User: What surface does this 82-residue minibinder cover on its target, a sigma-70 family RNA polymerase sigma factor from Bacteroidales?

Target: MSASREDEIRFERLFRDNYQRLYLYALDWVEDEEQAKDIVGTLMSDLWAQRDRWHPDNEVAYMYGALRNRCISHLKKNVRYRETLEEYLEEKLRLIDEDINVHEENLARMEQIMESLSPRTRLIVEKCYLEGRKYKEVAELLDTTPGMIHKHISKALAIFRKKFLHRGGTD

Starting binder: MPLSLLQLAILFANLAKAFAREVRDNRRDDDDDDDDDDDDADVEDNIELIVIFRSLFRRNAARLSDDEFDEFRDFLDDGDDE

This is the structural model for those sequences.
């Protein structure tokens, strides 16, 4: 089956002929060179991944429409994060300032979550976050690898997300 | 075994940084650049946790003495490695 090689030639031409225009179009939307490159590159990678099913009437028109949608989604994500974070922070700080019982409840929840971690995960969190030790140092102390340390930290962060927010997988 | 006020302040600050880093790394990390579902599912939760832990940090840090707060700031600058 030589379709894969023919598809490589097709997509290399398509990408080469259109990359700079797509990049400049994305750059006009997002005003950040690294993000514009990333959005265009991701678009091209996605079109390649679905190449067997991607047969639009006009390939270039499709790429511009898809790129526009990705740029808009990127802008909404970034604006929403900054505006939402600032609004959320102000609201949460106001609530905490007004209610000492909420603060004490959150401290108690933090302690309960720390106690619920496996002994090894808790130890790793404490050495990395309370003692300020580097992952490599902790790995040596515990006779393991930095990759295993990272895995335990990621597991702890997931537990904080799930249990501290009281969502239990509802989303 | 309960954590001290200083230990809690350190922990909350570092947790807020960890979740903030996950938000930033979704924009800069090339490892998982094409998975839209993972981005949406975790990002809002990460933002909410950043707010909660910064709020807990601010409240807890306000209870520290000036000496404890200076120790915390020195620790946080040194303990920024991963």
């Amino acid at each position: 089956m030589s379709a894969s090689r023919e598809d490589e030639i097709r997509f290399e031409r398509l990408f080469r002929d259109n990359y700079q225009r797509l990049y400049l179009y994305a750059l006009d939307w997002v005003e950040d060179e690294e993000q514009a490159k990333d959005i265009v590159g991701t678009l091209m990678s996605d079109l390649w991944a679905q190449r067997d099913r991607w047969h639009p009437d006009n390939e270039v028109a499709y790429m511009y429409g898809a790129l526009r949608n990705r740029c808009i989604s990127h802008l909404k994500k970034n604006v929403r994060y900054r505006e939402t974070l600032e609004e959320y922070l102000e609201e949460k700080l106001r609530l905490i300032d007004e209610d000492i019982n909420v603060h004490e409840e959150n401290l108690a929840r933090m302690e309960q979550i720390m106690e619920s971690l496996s002994p090894r995960t808790r130890l790793i969190v404490e050495k990395c976050y309370l003692e300020g030790r580097k992952y490599k140092e902790v790995a040596e102390l515990l006779d393991t690898t930095p990759g295993m340390i990272h895995k335990h930290i990621s597991k702890a962060l997931a537990i904080f997300r799930k249990k501290f927010l009281h969502r239990g997988g509802t989303d | 075994m309960p954590l001290s006020l200083l230990q809690l302040a350190i922990l909350f600050a570092n947790l807020a940084k960890a979740f903030a880093r996950e938000v930033r790394d979704n924009r800069r990390d090339d490892d998982d650049d094409d998975d839209d579902d993972d981005d949406d599912a975790d990002v809002e939760d990460n933002i909410e946790l950043i707010v909660i832990f910064r709020s807990l940090f601010r409240r807890n840090a306000a209870r520290l003495s000036d000496d404890e707060f200076d120790e915390f700031r020195d620790f946080l600058d040194d303990g920024d490695d991963e």

Advisor: A mostly helical one. Binder helix 1 lies across target Met110, Tyr129, Leu130 and Leu157. Helix 2 meets target Tyr88, His103 and the stretch from Arg161 to Arg167, while helix 3 reaches target Leu130 to Gly132. All structures and binding outcomes here are computed, with no experiment behind them.

User: What does Ile10Val do to the binder?

Advisor: Predicted affinity is about level. The shorter helix 1 side chain still rests on target Leu130, though binder Phe75 loses touch with target Leu130 and Gly132. The starting sequence remains the working design.

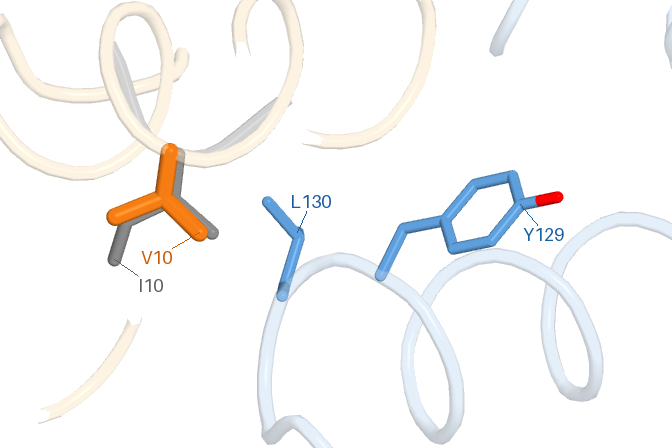
Ile10Val beside target Tyr129 and Leu130, with the old side chain gray, the new one orange and target residues blue. The close-ups each come from a single predicted structure, whose polar contacts are dashed; the text counts only contacts that most of the models share.

User: And Val43Leu/Glu48Val/Leu49Asp/Gly79Tyr?

Advisor: Computed binding goes down, and the mutant cannot be placed reliably. In the working design's helix 2, Glu48 hydrogen-bonds to target Tyr88 and pairs with Arg167, while Leu49 nestles against target Arg161, Phe164 and Leu165. Removing those polar links or burying a charge may be responsible.

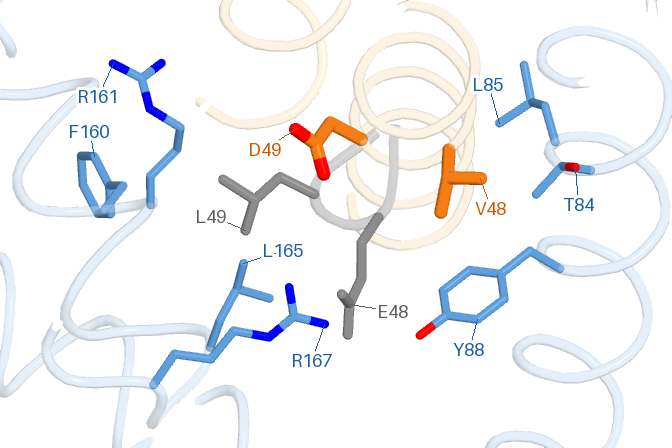
Leu49Asp and Glu48Val on the earlier pose, near target Tyr88, Arg161, Leu165 and Arg167.

User: How about Asp33Asn/Val43Ala/Glu44Trp/Arg58Leu?

Advisor: Computed binding hardly changes, so these are not kept. Trp44 gives helix 2 new contacts with target Tyr81 and Leu85, and position 58 trades target Leu93 for Tyr25 and Arg68. As the binder shifts, its Asn46 loses a hydrogen bond to target Arg161, perhaps offsetting the added packing.

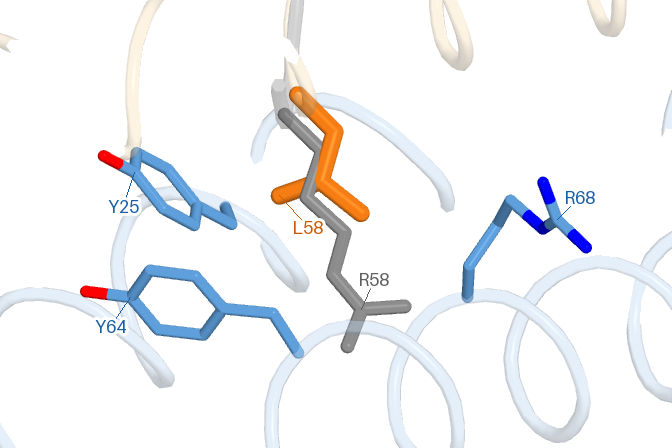
Arg58Leu with target Tyr25, Tyr64 and Arg68.

User: What about Asp40Glu?

Advisor: It is about equal by the score and is set aside. Neither acid at this helix 2 position holds a target contact, although the pose moves and binder Ala18 reaches target Tyr129.

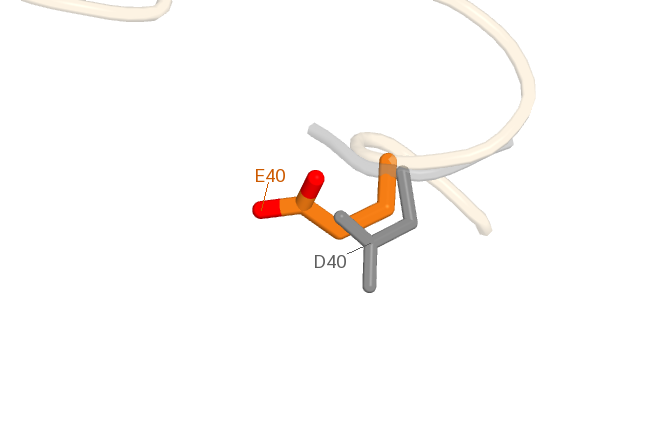
Asp40Glu, with no target residue near enough to draw.

User: How does Gln7Leu/Leu11Asp/Leu15Phe/Glu82His fare?

Advisor: Predicted affinity falls sharply, leaving no trustworthy pose. On helix 1, Leu11 normally sits against target Met110, Met114 and Tyr129, and Leu15 against target Met110, Tyr129 and Phe160. This greasy patch probably accommodates a charge or a bulkier ring poorly.

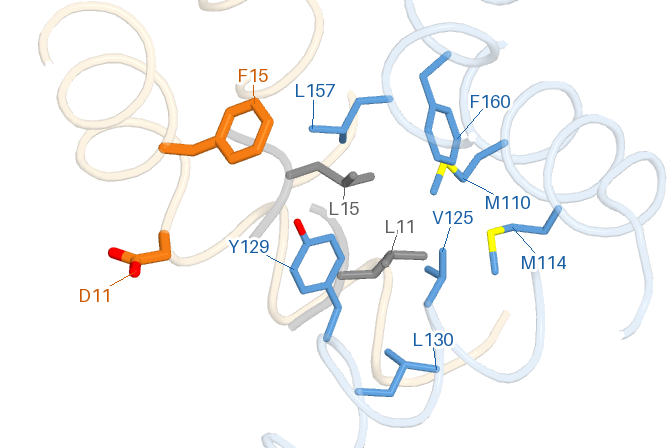
Leu11Asp and Leu15Phe on the earlier pose, among target Met110, Met114, Tyr129 and Phe160.

User: And Leu3Thr/Leu11Phe/Leu15Asn/Asp45Val?

Advisor: This is a far poorer predicted binder, with an uncertain placement. The same two leucines become a large aromatic and a polar amide, suggesting that both shape and hydrophobicity matter. Valine also cannot keep Asp45's salt bridge to target Arg167.

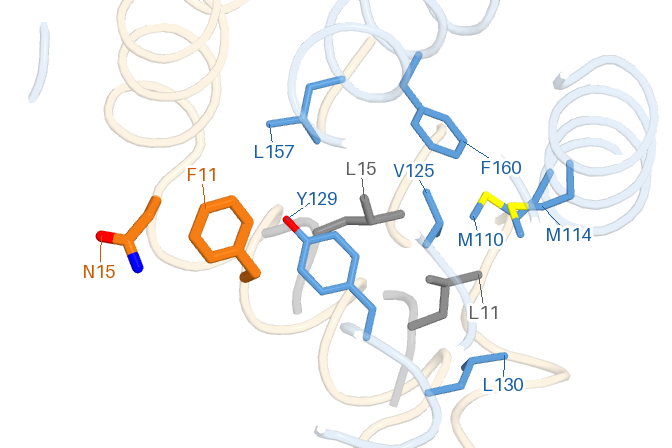
Leu11Phe and Leu15Asn on the earlier pose, facing target Met110, Met114, Tyr129 and Phe160.

User: What does Leu11Ala do alone?

Advisor: It is computed to be unfavorable, and no dependable pose emerges. This isolates position 11: alanine is nonpolar and suits a helix, but is probably too short to fill the space against target Met110, Met114 and Tyr129.

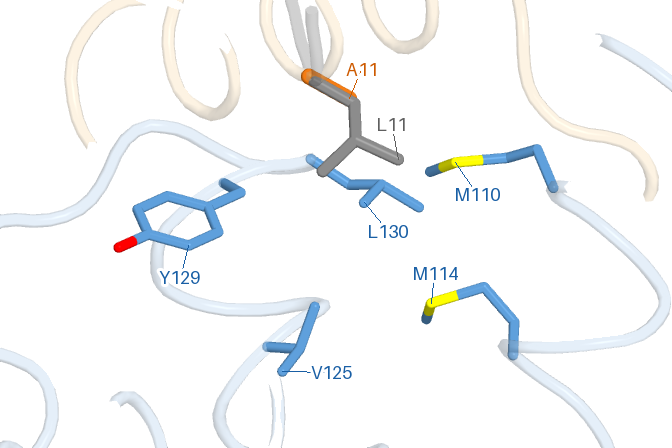
Leu11Ala beside target Met110, Met114 and Tyr129.

User: What about Pro2Ser/Leu3Asn/Asp45Gln/Asn60Gln?

Advisor: Predicted affinity holds roughly steady, and the working design stands. Position 3 gives up its backbone hydrogen bond to target Glu111. Gln45 still leans on target Arg161 and Leu165 but lacks the salt bridge, so neither polar link appears essential in this shifted pose.

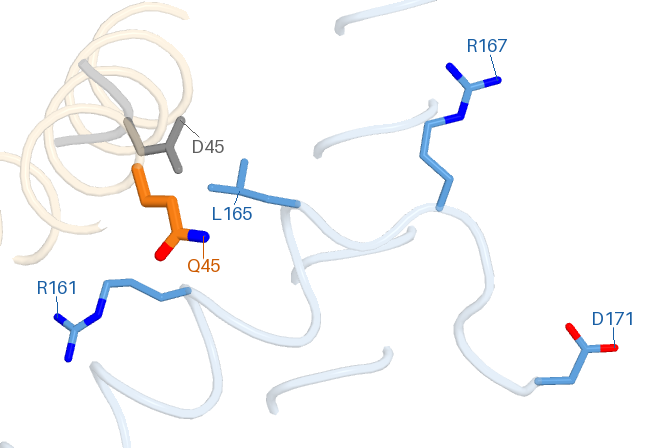
Asp45Gln near target Arg161, Leu165 and Arg167.

User: And Glu44His/Ile52Glu/Arg59Gly/Phe75Leu?

Advisor: The mutant is inferior by the score, and its contacts cannot be trusted. A charge replaces Ile52, which lies against target Phe164. Glycine removes the side chain touching target His103 and may loosen helix 2, while position 75 loses the ring covering target Leu130 to Gly132. Any of these could contribute.

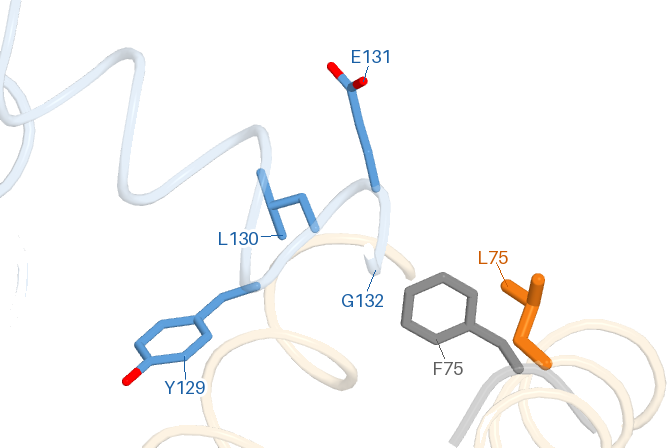
Phe75Leu on the earlier pose, by target Leu130, Glu131 and Gly132.

User: How does Leu11Lys/Glu48Tyr/Arg58Lys/Phe75Asn compare?

Advisor: Computed binding goes down steeply, with no reliable placement. Lysine would bring a charge to the hydrophobic patch around position 11, and tyrosine cannot reproduce Glu48's salt bridge with target Arg167. The individual costs are not separated.

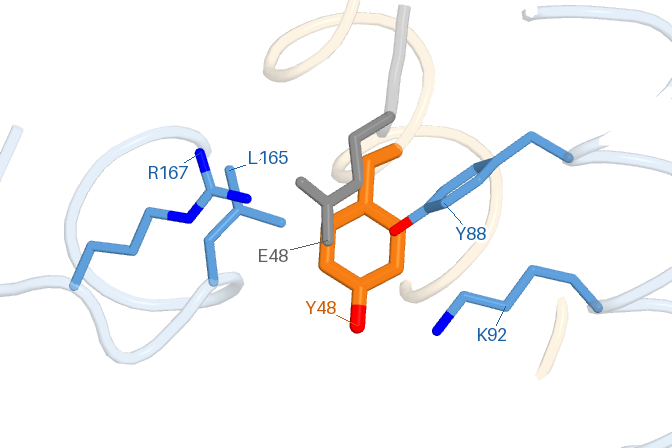
Glu48Tyr on the earlier pose, with target Tyr88, Lys92, Leu165 and Arg167.

User: What does Phe69Tyr do?

Advisor: It gives a better predicted binder, which becomes the working design. The pose shifts, but neither ring at this helix 3 position stays in touch with the target, so the contacts do not explain the gain.

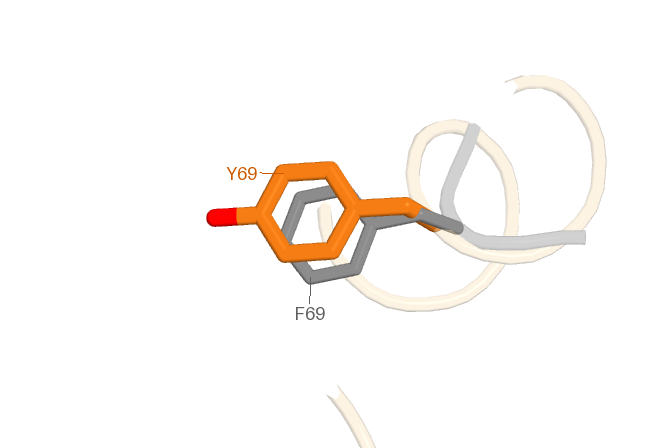
Phe69Tyr, with no target residue within drawing range.

User: And Leu15Trp/Val23Trp/Glu44Phe/Phe75Tyr?

Advisor: Predicted affinity falls a long way, and the pose is unresolved. In the working design, Leu15 fits against target Tyr129 and Phe160, where tryptophan may be too large. Three other substitutions accompany it, so that remains an inference.

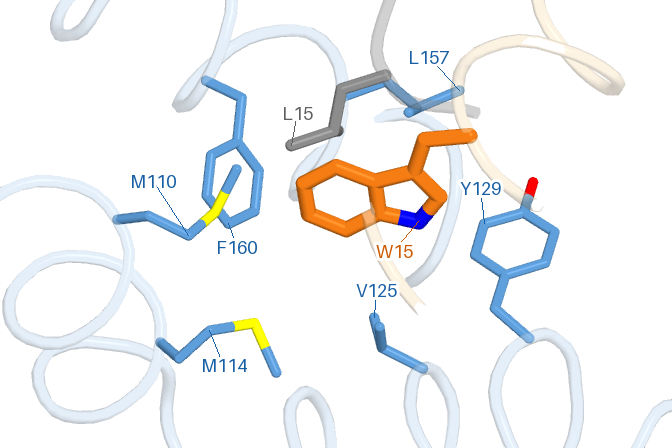
Leu15Trp among target Met110, Tyr129, Leu157 and Phe160.

User: How about Asn14Gln/Arg27Met/Arg54Gln/Phe75Thr?

Advisor: Computed binding goes up, and all four are carried forward. On helix 1, Gln14 preserves the hydrogen bond to the backbone of target Tyr129. Met27 and Gln54 replace arginines that had no lasting target partner, and meet target Tyr81 and Trp29 respectively. Packing against these rings may outweigh the fading contact at position 75, where threonine only grazes the target.

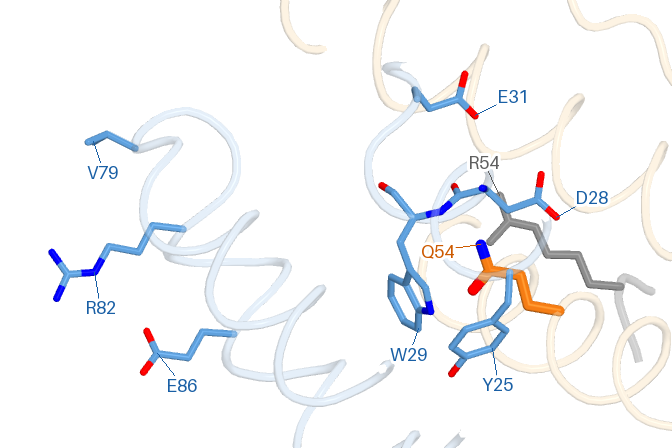
Arg54Gln near target Tyr25, Trp29 and Arg82.

User: What about Leu3Tyr/Phe19Tyr/Leu56Met/Glu82Arg?

Advisor: Predicted affinity rises, making this the working design. In the N-terminal loop, Tyr3 keeps the backbone bond to target Glu111, adds packing against target Met114 and Leu130, and hydrogen-bonds to target Arg122 and Glu126. Tyr19 bonds to the target backbone at Leu157 and Arg161. Tyrosine plausibly suits both sites by pairing a ring with a hydroxyl. Met56 also reaches target Leu107, and Arg82 target Tyr135, so no single substitution can take the credit.

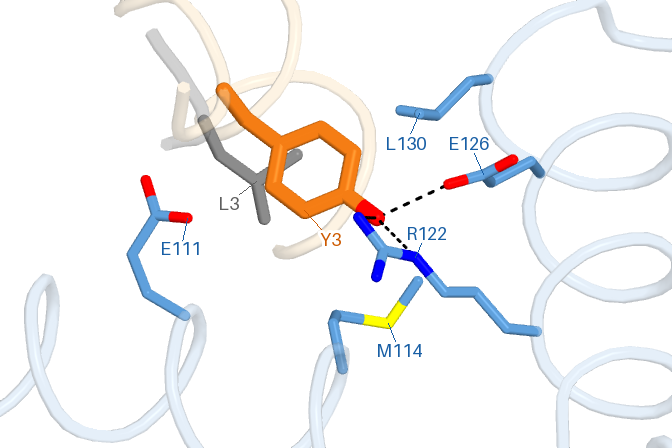
Leu3Tyr with target Glu111, Met114, Arg122, Glu126 and Leu130.

User: And Phe12Asn/Ala20Arg/Glu22Pro/Arg28Tyr?

Advisor: That set is computed to be strongly unfavorable. Asn12 still touches target Met110 but loses phenylalanine's contact with target Leu107. Pro22 removes a salt bridge to target Arg161 and may distort helix 1. New contacts, including a salt bridge from Arg20 to target Glu31, evidently do not compensate.

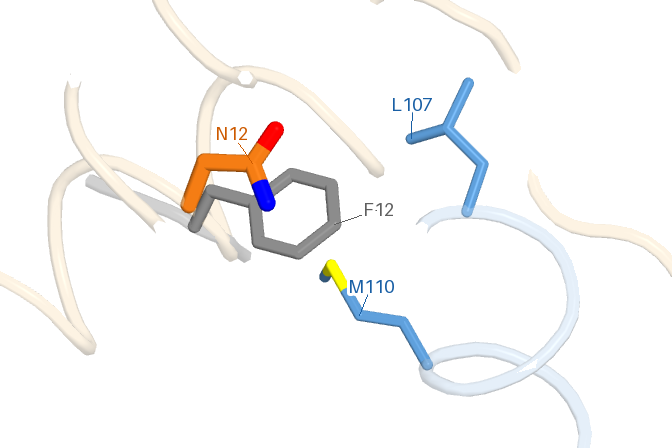
Phe12Asn beside target Leu107 and Met110.

User: What does Pro2Tyr do?

Advisor: It makes a poorer predicted binder. Either loop residue merely brushes target Glu111, but the pose moves: binder Tyr3 loses its hydrogen bond to target Arg122, and binder Leu8 leaves target Met110. Proline's rigidity may help position its neighbors.

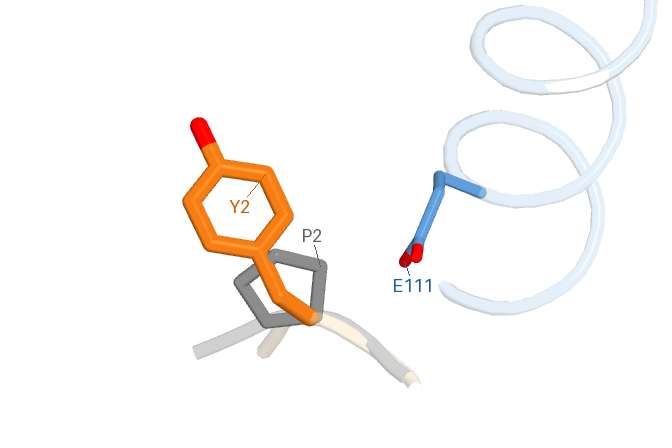
Pro2Tyr next to target Glu111.

User: Which design comes out best overall?

Advisor: The one combining Phe69Tyr, Asn14Gln/Arg27Met/Arg54Gln/Phe75Thr and Leu3Tyr/Phe19Tyr/Leu56Met/Glu82Arg: MPYSLLQLAILFAQLAKAYAREVRDNMRDDDDDDDDDDDDADVEDNIELIVIFQSMFRRNAARLSDDEYDEFRDTLDDGDDR

It is a far better predicted binder than the start, with a moderately confident interface. Some contacts vary between poses: here Gln54 meets target Leu89, and Met27 has no steady target partner.

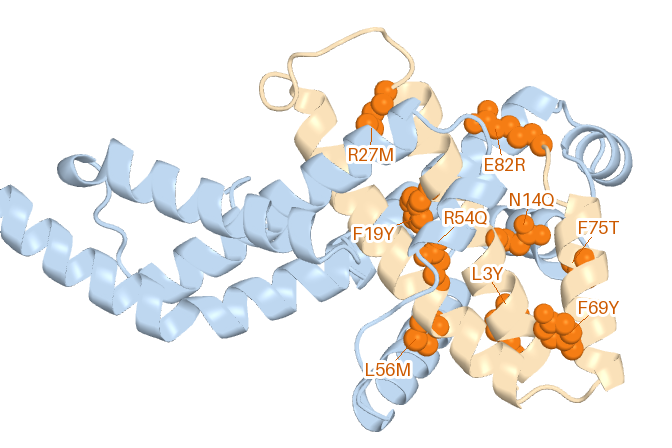
The final complex, with the target pale blue, the binder pale orange and side chains that differ from the start as orange spheres.

User: So what does this target want from a binder?

Advisor: The predictions favor a hydrophobic face on helix 1, with Leu11, Phe12 and Leu15 covering the patch around target Leu107, Met110, Met114 and Phe160. Only Leu11 is supported by a single substitution. On helix 2, nonpolar Leu49 and Phe53 cover target Leu165 and Phe164, and Met56 reaches target Leu107.

Around that core, they favor hydrogen-bonding tyrosines at binder positions 3 and 19, an amide at 14 for the backbone of target Tyr129, and an acid at 22 facing target Arg161, though these are judged only in groups. Binder Pro2 and Tyr69 seem to help indirectly. The predictions argue against shrinking Leu11 and, less directly, against charged or polar residues in the core, bulky rings at 11 or 15, and proline or glycine within the contacting helices.